Client: This site on an Activator of HSP90 ATPase 1 family protein from Sphingobacterium mixes acidic, basic and nonpolar side chains. How can a binder repay the cost of displacing water from such a surface?

The target: MKELAPILVERTYAASPSQVWEALTDKNKLALWYFEIPDFELKKGAQFDFYESKGVNRYHYRINVLDFRPNELLQYAWRHPDESEGTSIVTWYLTPRGNATAVRVIHEGTENFGDAGALLERVKYERGWNNILGTSLANFLEDNN

The starting 72-residue minibinder: MPTEDELFDELIDYAYAVRKGNLEKMRKDPKYALLFQAIEAFSPEERKIFDAYLKNGKSEKAVALLQKKMAE

Modelled complex:
């Protein structure tokens, strides 16, 4: 089986690293642009189960916090407990660029979701990340600056 | 007419509804009317291909097949 390169999406925002960091780690801010994660806690080993209602479906997601360095890095496992036995890893990198911040997302291991077919295929995550970075986070940071 | 992005999202909802037994509820929702019109218009051979695309994680090909059917 051929291992695939990680998904990599990057965008630079006119916001400081601390502003981006707060958007990624404050559960009230996350709810405005990412997901509602009521039990979110920035603590290594923490696990959160959360849900999204979309159309007639209720999707179940799980995050396990793996690592973080304030204003620099957030890493977590991303899982779909009801749909796949696989695990993927998401890493957010924040790099200062003068008055701006380059934000890079690396998503590894989506090929581990092959047991879910089209539901969890690579292109779904590629489209999702481009929308998240290009629209959701961008609009949030623009509106809250 | 749904955009490609909208159709892709609806297809994911469809695949999930199939797995969870929500398909009849989904079929009754007007949001998905054009999607179901296309799916129900597939010939038996087209339906086999469509189902295989969903099973094997070929959603872009499944969307293309839907778009072609919708254009007829």
């Amino acid at each position: 089986m051929k291992e695939l390169a990680p998904i990599l999406v990057e965008r630079t925002y006119a916001a400081s690293p601390s502003q981006v960091w707060e958007a990624l780690t404050d559960k009230n801010k996350l709810a405005l642009w990412y997901f509602e994660i009521p039990d979110f806690e920035l603590k290594k080993g923490a696990q959160f189960d959360f849900y999204e209602s979309k159309g007639v479906n209720r999707y179940h997601y799980r995050i396990n916090v793996l690592d973080f360095r304030p204003n620099e890095l957030l890493q977590y496992a991303w899982r779909h407990p009801d749909e796949s036995e696989g695990t993927s890893i998401v890493t957010w990198y924040l790099t200062p660029r003068g008055n701006a911040t380059a934000v890079r997302v690396i998503h590894e291991g989506t090929e581990n979701f092959g047991d879910a077919g089209a539901l969890l295929e690579r292109v779904k995550y590629e489209r999702g990340w481009n929308n998240i970075l290009g629209t959701s986070l961008a609009n949030f940071l623009e509106d809250n600056n | 007419m749904p955009t490609e992005d909208e159709l892709f999202d609806e297809l994911i909802d469809y695949a999930y509804a199939v797995r969870k037994g929500n398909l009849e509820k989904m079929r009754k929702d007007p949001k998905y009317a054009l999607l179901f019109q296309a799916i129900e218009a597939f010939s038996p051979e087209e339906r086999k291909i469509f189902d295989a695309y969903l099973k094997n994680g070929k959603s872009e090909k499944a969307v293309a097949l839907l778009q072609k059917k919708m254009a007829e």

Consultant: We can judge each trial against the current lead, the best design so far, carrying replacements forward only when they improve it. All structures and outcomes here are computed, not measured, and real binding may differ.

Client: Binder Asp13, in helix 1, forms a salt bridge with target Lys54 and hydrogen bonds with Asn57 and Tyr59. Binder Leu54, in helix 4, shares a backbone hydrogen bond with target Ala118. True or false: p.Asp13Leu/p.Leu54Arg would boost affinity.

Consultant: False; predicted affinity falls sharply, and the binder cannot be placed reliably. Losing aspartate's polar bonds may contribute, but either replacement could be responsible.

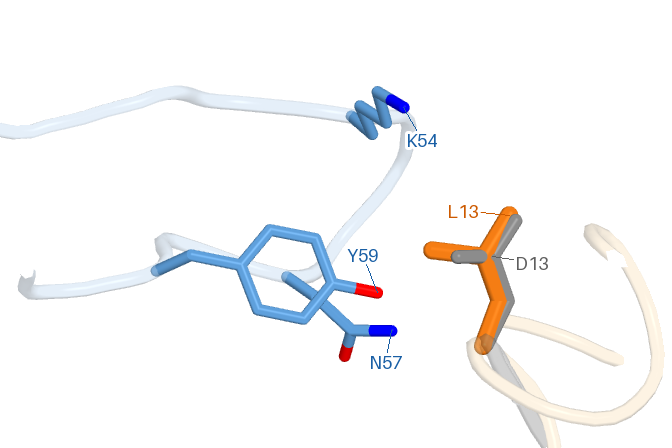
Binder p.Asp13Leu, old side chain gray and new orange, with target Lys54, Asn57 and Tyr59 in blue. Here and below, any dashes link polar atoms that lie close in one sampled model; the description keeps to bonds found in a majority of the models.

Client: Would you expect p.Leu54Ala/p.Glu60Asp to loosen the hold? Besides Leu54, it changes binder Glu60, which rests against target Val123 from helix 5.

Consultant: No, the predicted hold is about unchanged. Binder Ala54 grazes target Ala118, and binder Asp60 grazes target Arg127. Neither original side chain seems essential.

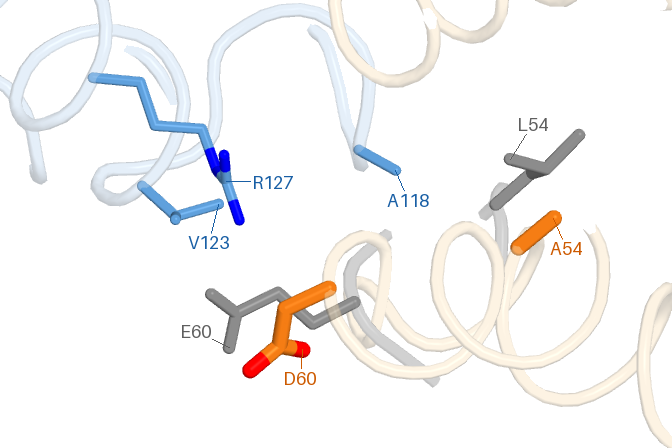
Binder p.Leu54Ala/p.Glu60Asp with target Ala118, Val123 and Arg127.

Client: Binder Phe8, in helix 1, lies against target Val123, Lys124 and Arg127. Does the p.Phe8Tyr variant hold on more tightly?

Consultant: Seemingly yes, by prediction, and it becomes the current lead. The ring keeps its packing and adds a hydrogen bond to the backbone of target Lys124, so the new hydroxyl probably explains the gain.

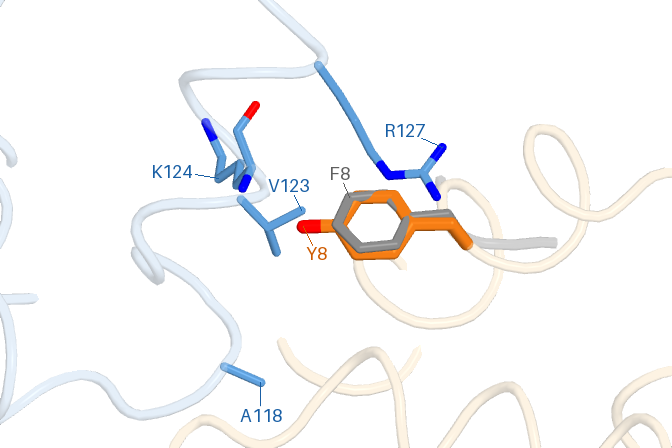
Binder p.Phe8Tyr with target Val123, Lys124 and Arg127.

Client: Binder Arg19, in helix 1, forms a salt bridge with target Glu83 and bonds to its backbone; binder Glu60 now only brushes target Val123. Does p.Arg19Lys/p.Glu60Lys disrupt association?

Consultant: No, modelled association is essentially unaffected. Binder Lys19 preserves the salt bridge, apparently standing in for arginine, while Lys60 finds no lasting partner.

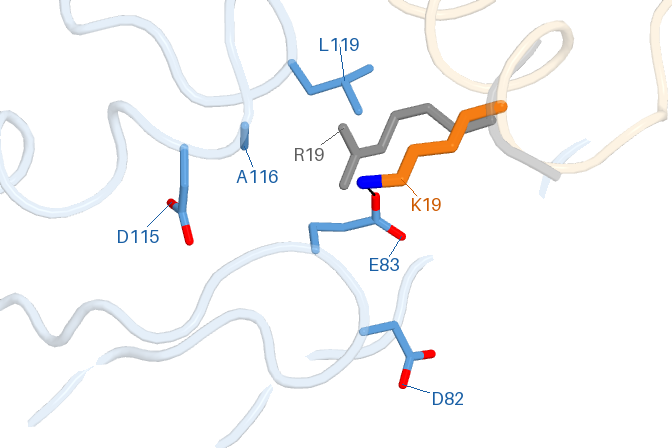
Binder p.Arg19Lys with target Asp82, Glu83 and Leu119.

Client: Binder Asp29 sits in a loop without stable target contact. Does p.Asp29Glu strengthen or weaken the complex?

Consultant: It is predicted to do neither. The longer side chain just reaches target Val56, probably too lightly to matter.

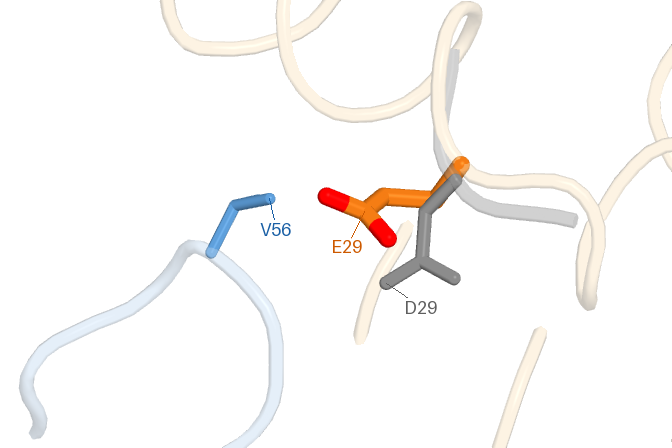
Binder p.Asp29Glu with target Val56.

Client: True or false: p.Arg19Gly, replacing the binder arginine paired with target Glu83, would boost affinity.

Consultant: False; computed affinity goes down. Glycine makes no sustained contact. The lost salt bridge is a likely cause, and glycine also tends to destabilize helices.

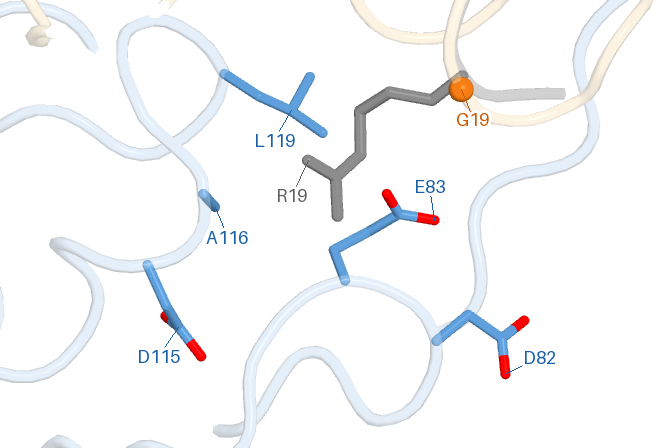
Binder p.Arg19Gly with target Asp82, Glu83 and Leu119.

Client: Binder Ile12, in helix 1, nestles against target Leu119. Would you expect p.Ile12Thr to loosen the hold?

Consultant: Yes, it is predicted to loosen. Threonine only skims target Tyr59, Leu119 and Lys124, and binder Tyr8, Tyr16 and Asn22 lose hydrogen bonds. This position seems to need nonpolar bulk.

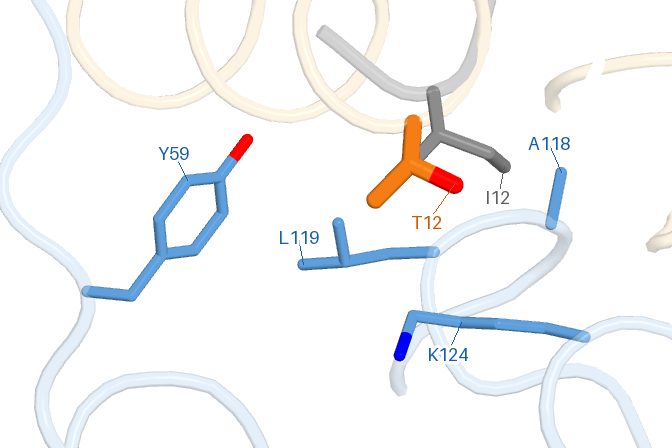
Binder p.Ile12Thr with target Tyr59, Leu119 and Lys124.

Client: In helix 1, binder Tyr16 contacts target Asn57, Arg58, Tyr59, Glu83 and Leu119, hydrogen bonding to Glu83 and the Arg58 backbone. Binder Lys20 forms a salt bridge with that glutamate. Does the p.Tyr16Lys/p.Lys20Asn variant hold on more tightly?

Consultant: Seemingly not; its modelled grip loosens. Binder Lys16 gains a salt bridge to target Glu83 but loses the tyrosine's hydrogen bonds, and binder Asn20 hardly reaches that residue. Placing charge beside target Leu119 may be costly, though the replacements' effects cannot be separated.

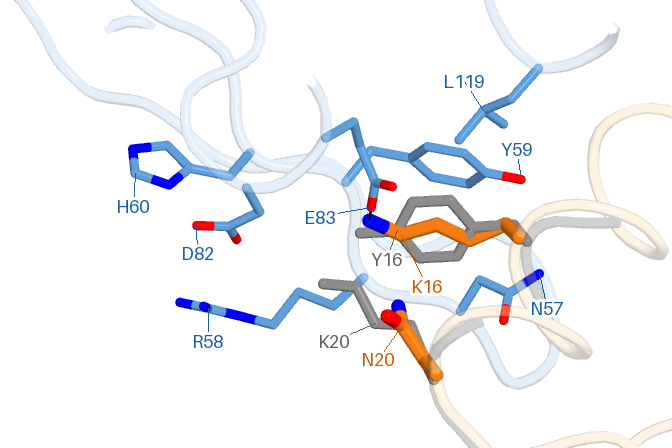
Binder p.Tyr16Lys/p.Lys20Asn with target Arg58, Tyr59, Glu83 and Leu119.

Client: Does p.Tyr16Met, changing only that tyrosine, disrupt association?

Consultant: No, predicted association is promoted, and Met16 joins Tyr8 in the current lead. Methionine fits against target Asn57, Tyr59, Glu83 and Leu119 without the tyrosine's hydrogen bonds. A flexible, uncharged side chain may suit this space better.

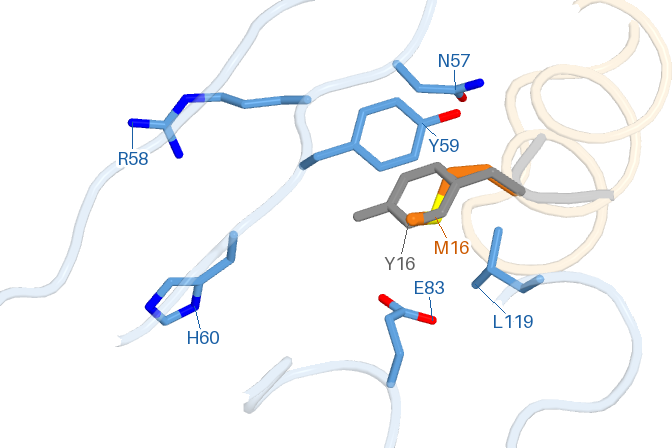
Binder p.Tyr16Met with target Asn57, Tyr59, Glu83 and Leu119.

Client: Binder Asp29 still lacks a regular target partner. Does p.Asp29Glu strengthen or weaken this new complex?

Consultant: Neither, as modelled. Glutamate again brushes target Val56, whose nonpolar side chain presumably offers it little.

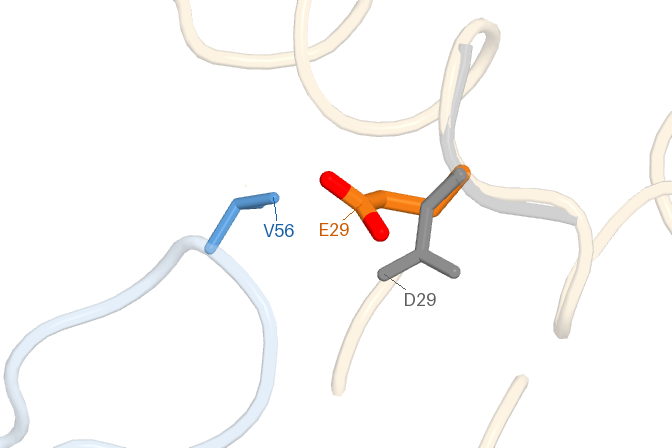
Binder p.Asp29Glu beside target Val56.

Client: Binder Ser59, in helix 5, hydrogen bonds to target Glu121 through both backbone and side chain. True or false: p.Ser59Asn would boost affinity.

Consultant: False; expected affinity drops steeply. Asparagine still touches target Glu121 but bonds to the Ala118 backbone instead. Even a new bond from binder Tyr8 to that glutamate fails to compensate, suggesting that serine's compact geometry matters.

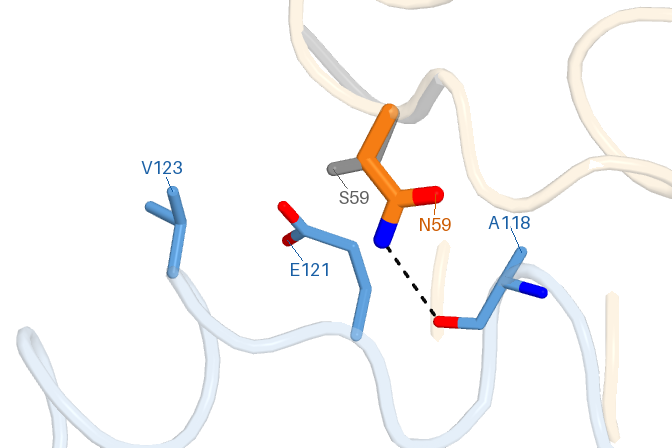
Binder p.Ser59Asn with target Ala118, Glu121 and Val123.

Client: Neither binder Leu11, in helix 1, nor Asp29 consistently touches the target. Would you expect p.Leu11Val/p.Asp29Glu to loosen the hold?

Consultant: Yes, the computed hold loosens. Binder Val11 stays off the target, Glu29 grazes target Val56, and binder Ile12 shifts from target Leu119 to Ala118. Since p.Asp29Glu alone is neutral, valine is the likely cause, perhaps because its branching suits helices poorly.

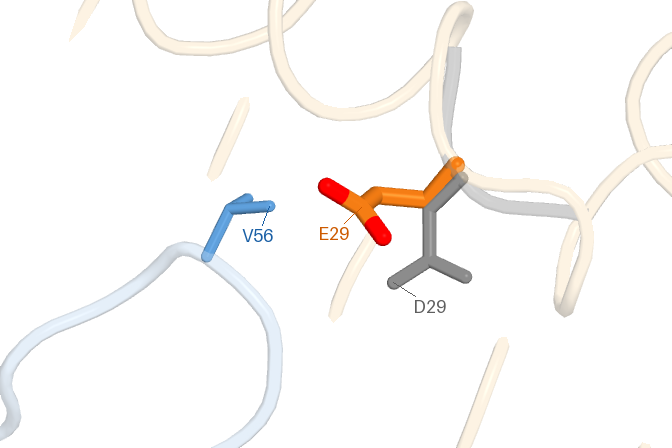
Binder p.Asp29Glu near target Val56.

Client: Binder Tyr8 spans target Val123, Lys124 and Arg127. Does the p.Tyr8Val variant hold on more tightly?

Consultant: Seemingly not; its predicted grip loosens. Valine retains only target Arg127, probably being too short to cover the same surface.

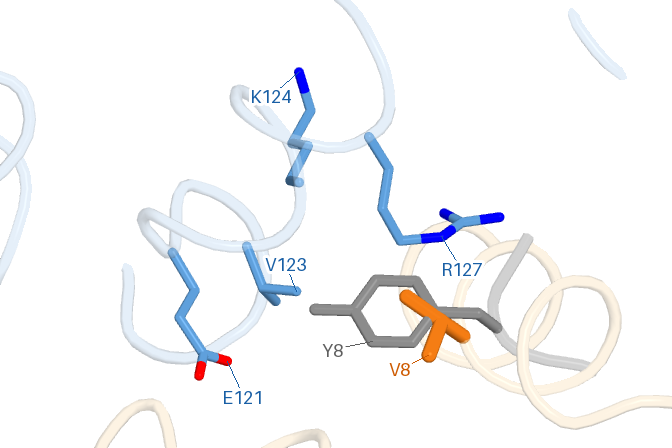
Binder p.Tyr8Val with target Val123, Lys124 and Arg127.

Client: Binder Lys55, in helix 4, makes glancing contact with target Gly117. Does p.Lys55Thr disrupt association?

Consultant: No, computed association stays about level. Threonine makes the same faint contact, so this position appears peripheral.

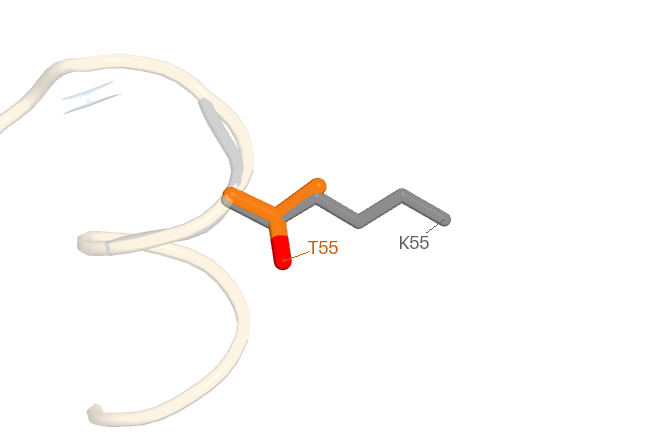
Binder p.Lys55Thr in close-up.

Client: Binder Asn22, in helix 2, hydrogen bonds to target Asn57 and the Val56 backbone. Does p.Asn22Val strengthen or weaken the complex?

Consultant: It weakens the modelled complex. Valine merely skims both residues, and its side chain's inability to hydrogen bond likely explains the loss.

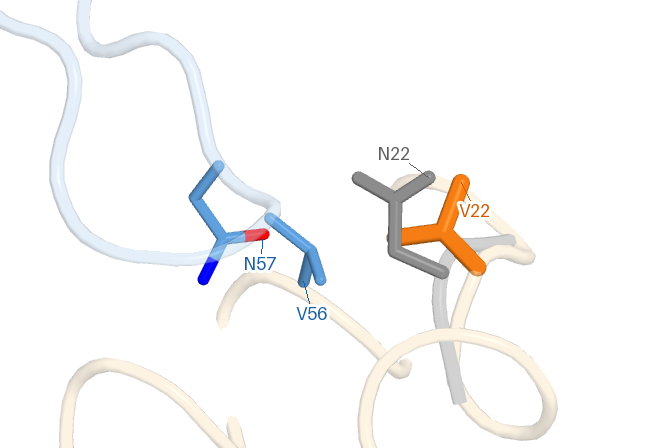
Binder p.Asn22Val with target Val56 and Asn57.

Client: Binder Arg19 now lies against target Glu83 as well as bonding to it. True or false: p.Arg19Glu would boost affinity.

Consultant: False; predicted affinity goes down. Glutamate loses that partner and only brushes target Leu119. As with glycine, the missing bonds probably matter, here perhaps alongside charge repulsion.

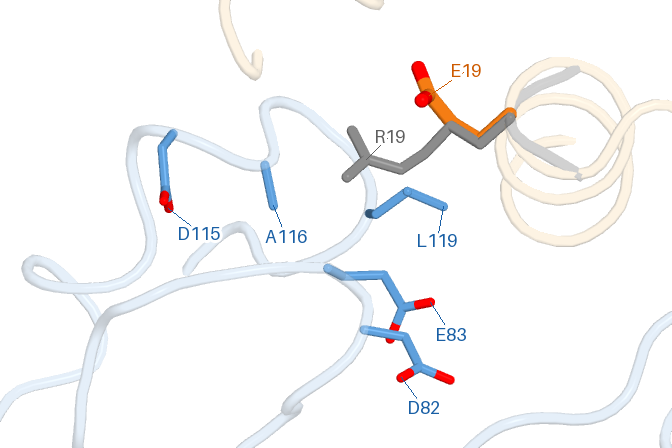
Binder p.Arg19Glu with target Asp82, Glu83 and Leu119.

Client: Would you expect p.Tyr8Asp, replacing the binder's ring over target Val123, Lys124 and Arg127, to loosen the hold?

Consultant: Yes, the expected hold loosens greatly. Aspartate forms a salt bridge with target Arg127 but leaves the other two uncovered. Matching a charge apparently cannot replace broad aromatic packing.

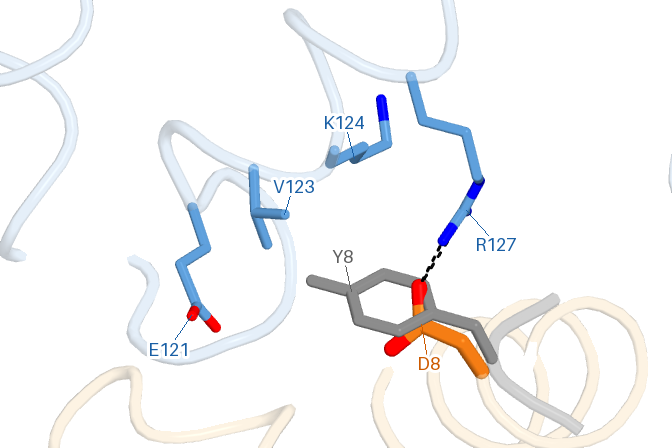
Binder p.Tyr8Asp with target Val123, Lys124 and Arg127.

Client: Binder Asp13 still bonds to target Lys54, Asn57 and Tyr59, and binder Arg19 to target Glu83. Does the p.Asp13Tyr/p.Arg19His variant hold on more tightly?

Consultant: Seemingly yes, as modelled, making it the current lead. Binder Tyr13 lies along target Gly55, Val56 and Asn57, hydrogen bonding to the Val56 backbone. Binder His19 bonds to target Glu83 and the Asp82 backbone and touches Leu119. Binder Lys20 adds a salt bridge to target Asp82 and a bond to the Arg58 backbone. A closer fit to both loops may explain the gain, but neither replacement can be credited alone.

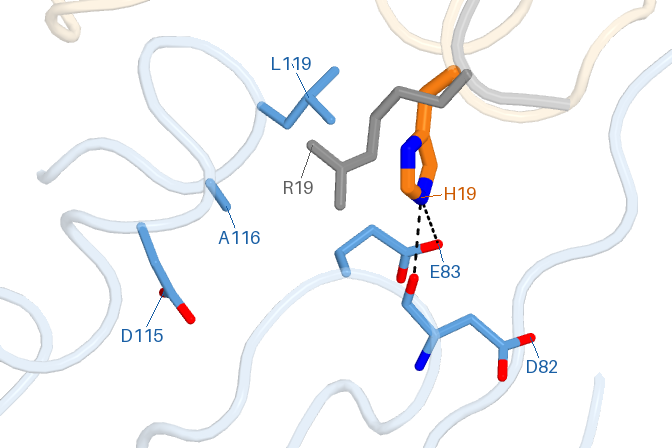
Binder p.Arg19His with target Asp82, Glu83 and Leu119.

Client: Which design is best overall?

Consultant: The one carrying p.Phe8Tyr/p.Asp13Tyr/p.Tyr16Met/p.Arg19His, predicted to bind far better than the start, with a confidently modelled interface.

Its sequence: MPTEDELYDELIYYAMAVHKGNLEKMRKDPKYALLFQAIEAFSPEERKIFDAYLKNGKSEKAVALLQKKMAE

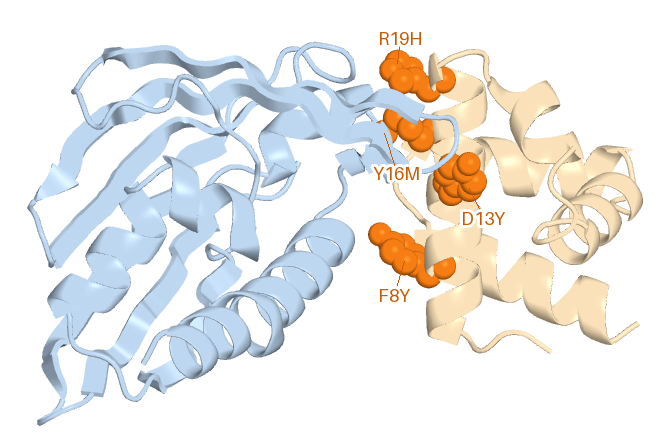
The whole final complex, target pale blue and binder pale orange, with side chains changed from the start as orange spheres.

Client: What does this target want from a binder?

Consultant: The predictions favor an interface carried mainly by binder helix 1: an aromatic ring at 8, preferably tyrosine, nonpolar bulk at 12 and flexible methionine at 16. Position 19 suits a hydrogen bond donor that reaches target Glu83, with binder Lys20 engaging the same acidic loop. Binder Tyr13 and His19 are favored as a pair. Beyond that helix, binder Asn22 and Ser59 supply hydrogen bonds worth keeping, and Leu11 seems to help indirectly.

The predictions disfavor valine or aspartate at binder position 8, threonine at 12, glycine or glutamate at 19, valine at 22 and probably 11, and asparagine at 59, along with the pairs p.Asp13Leu/p.Leu54Arg and p.Tyr16Lys/p.Lys20Asn.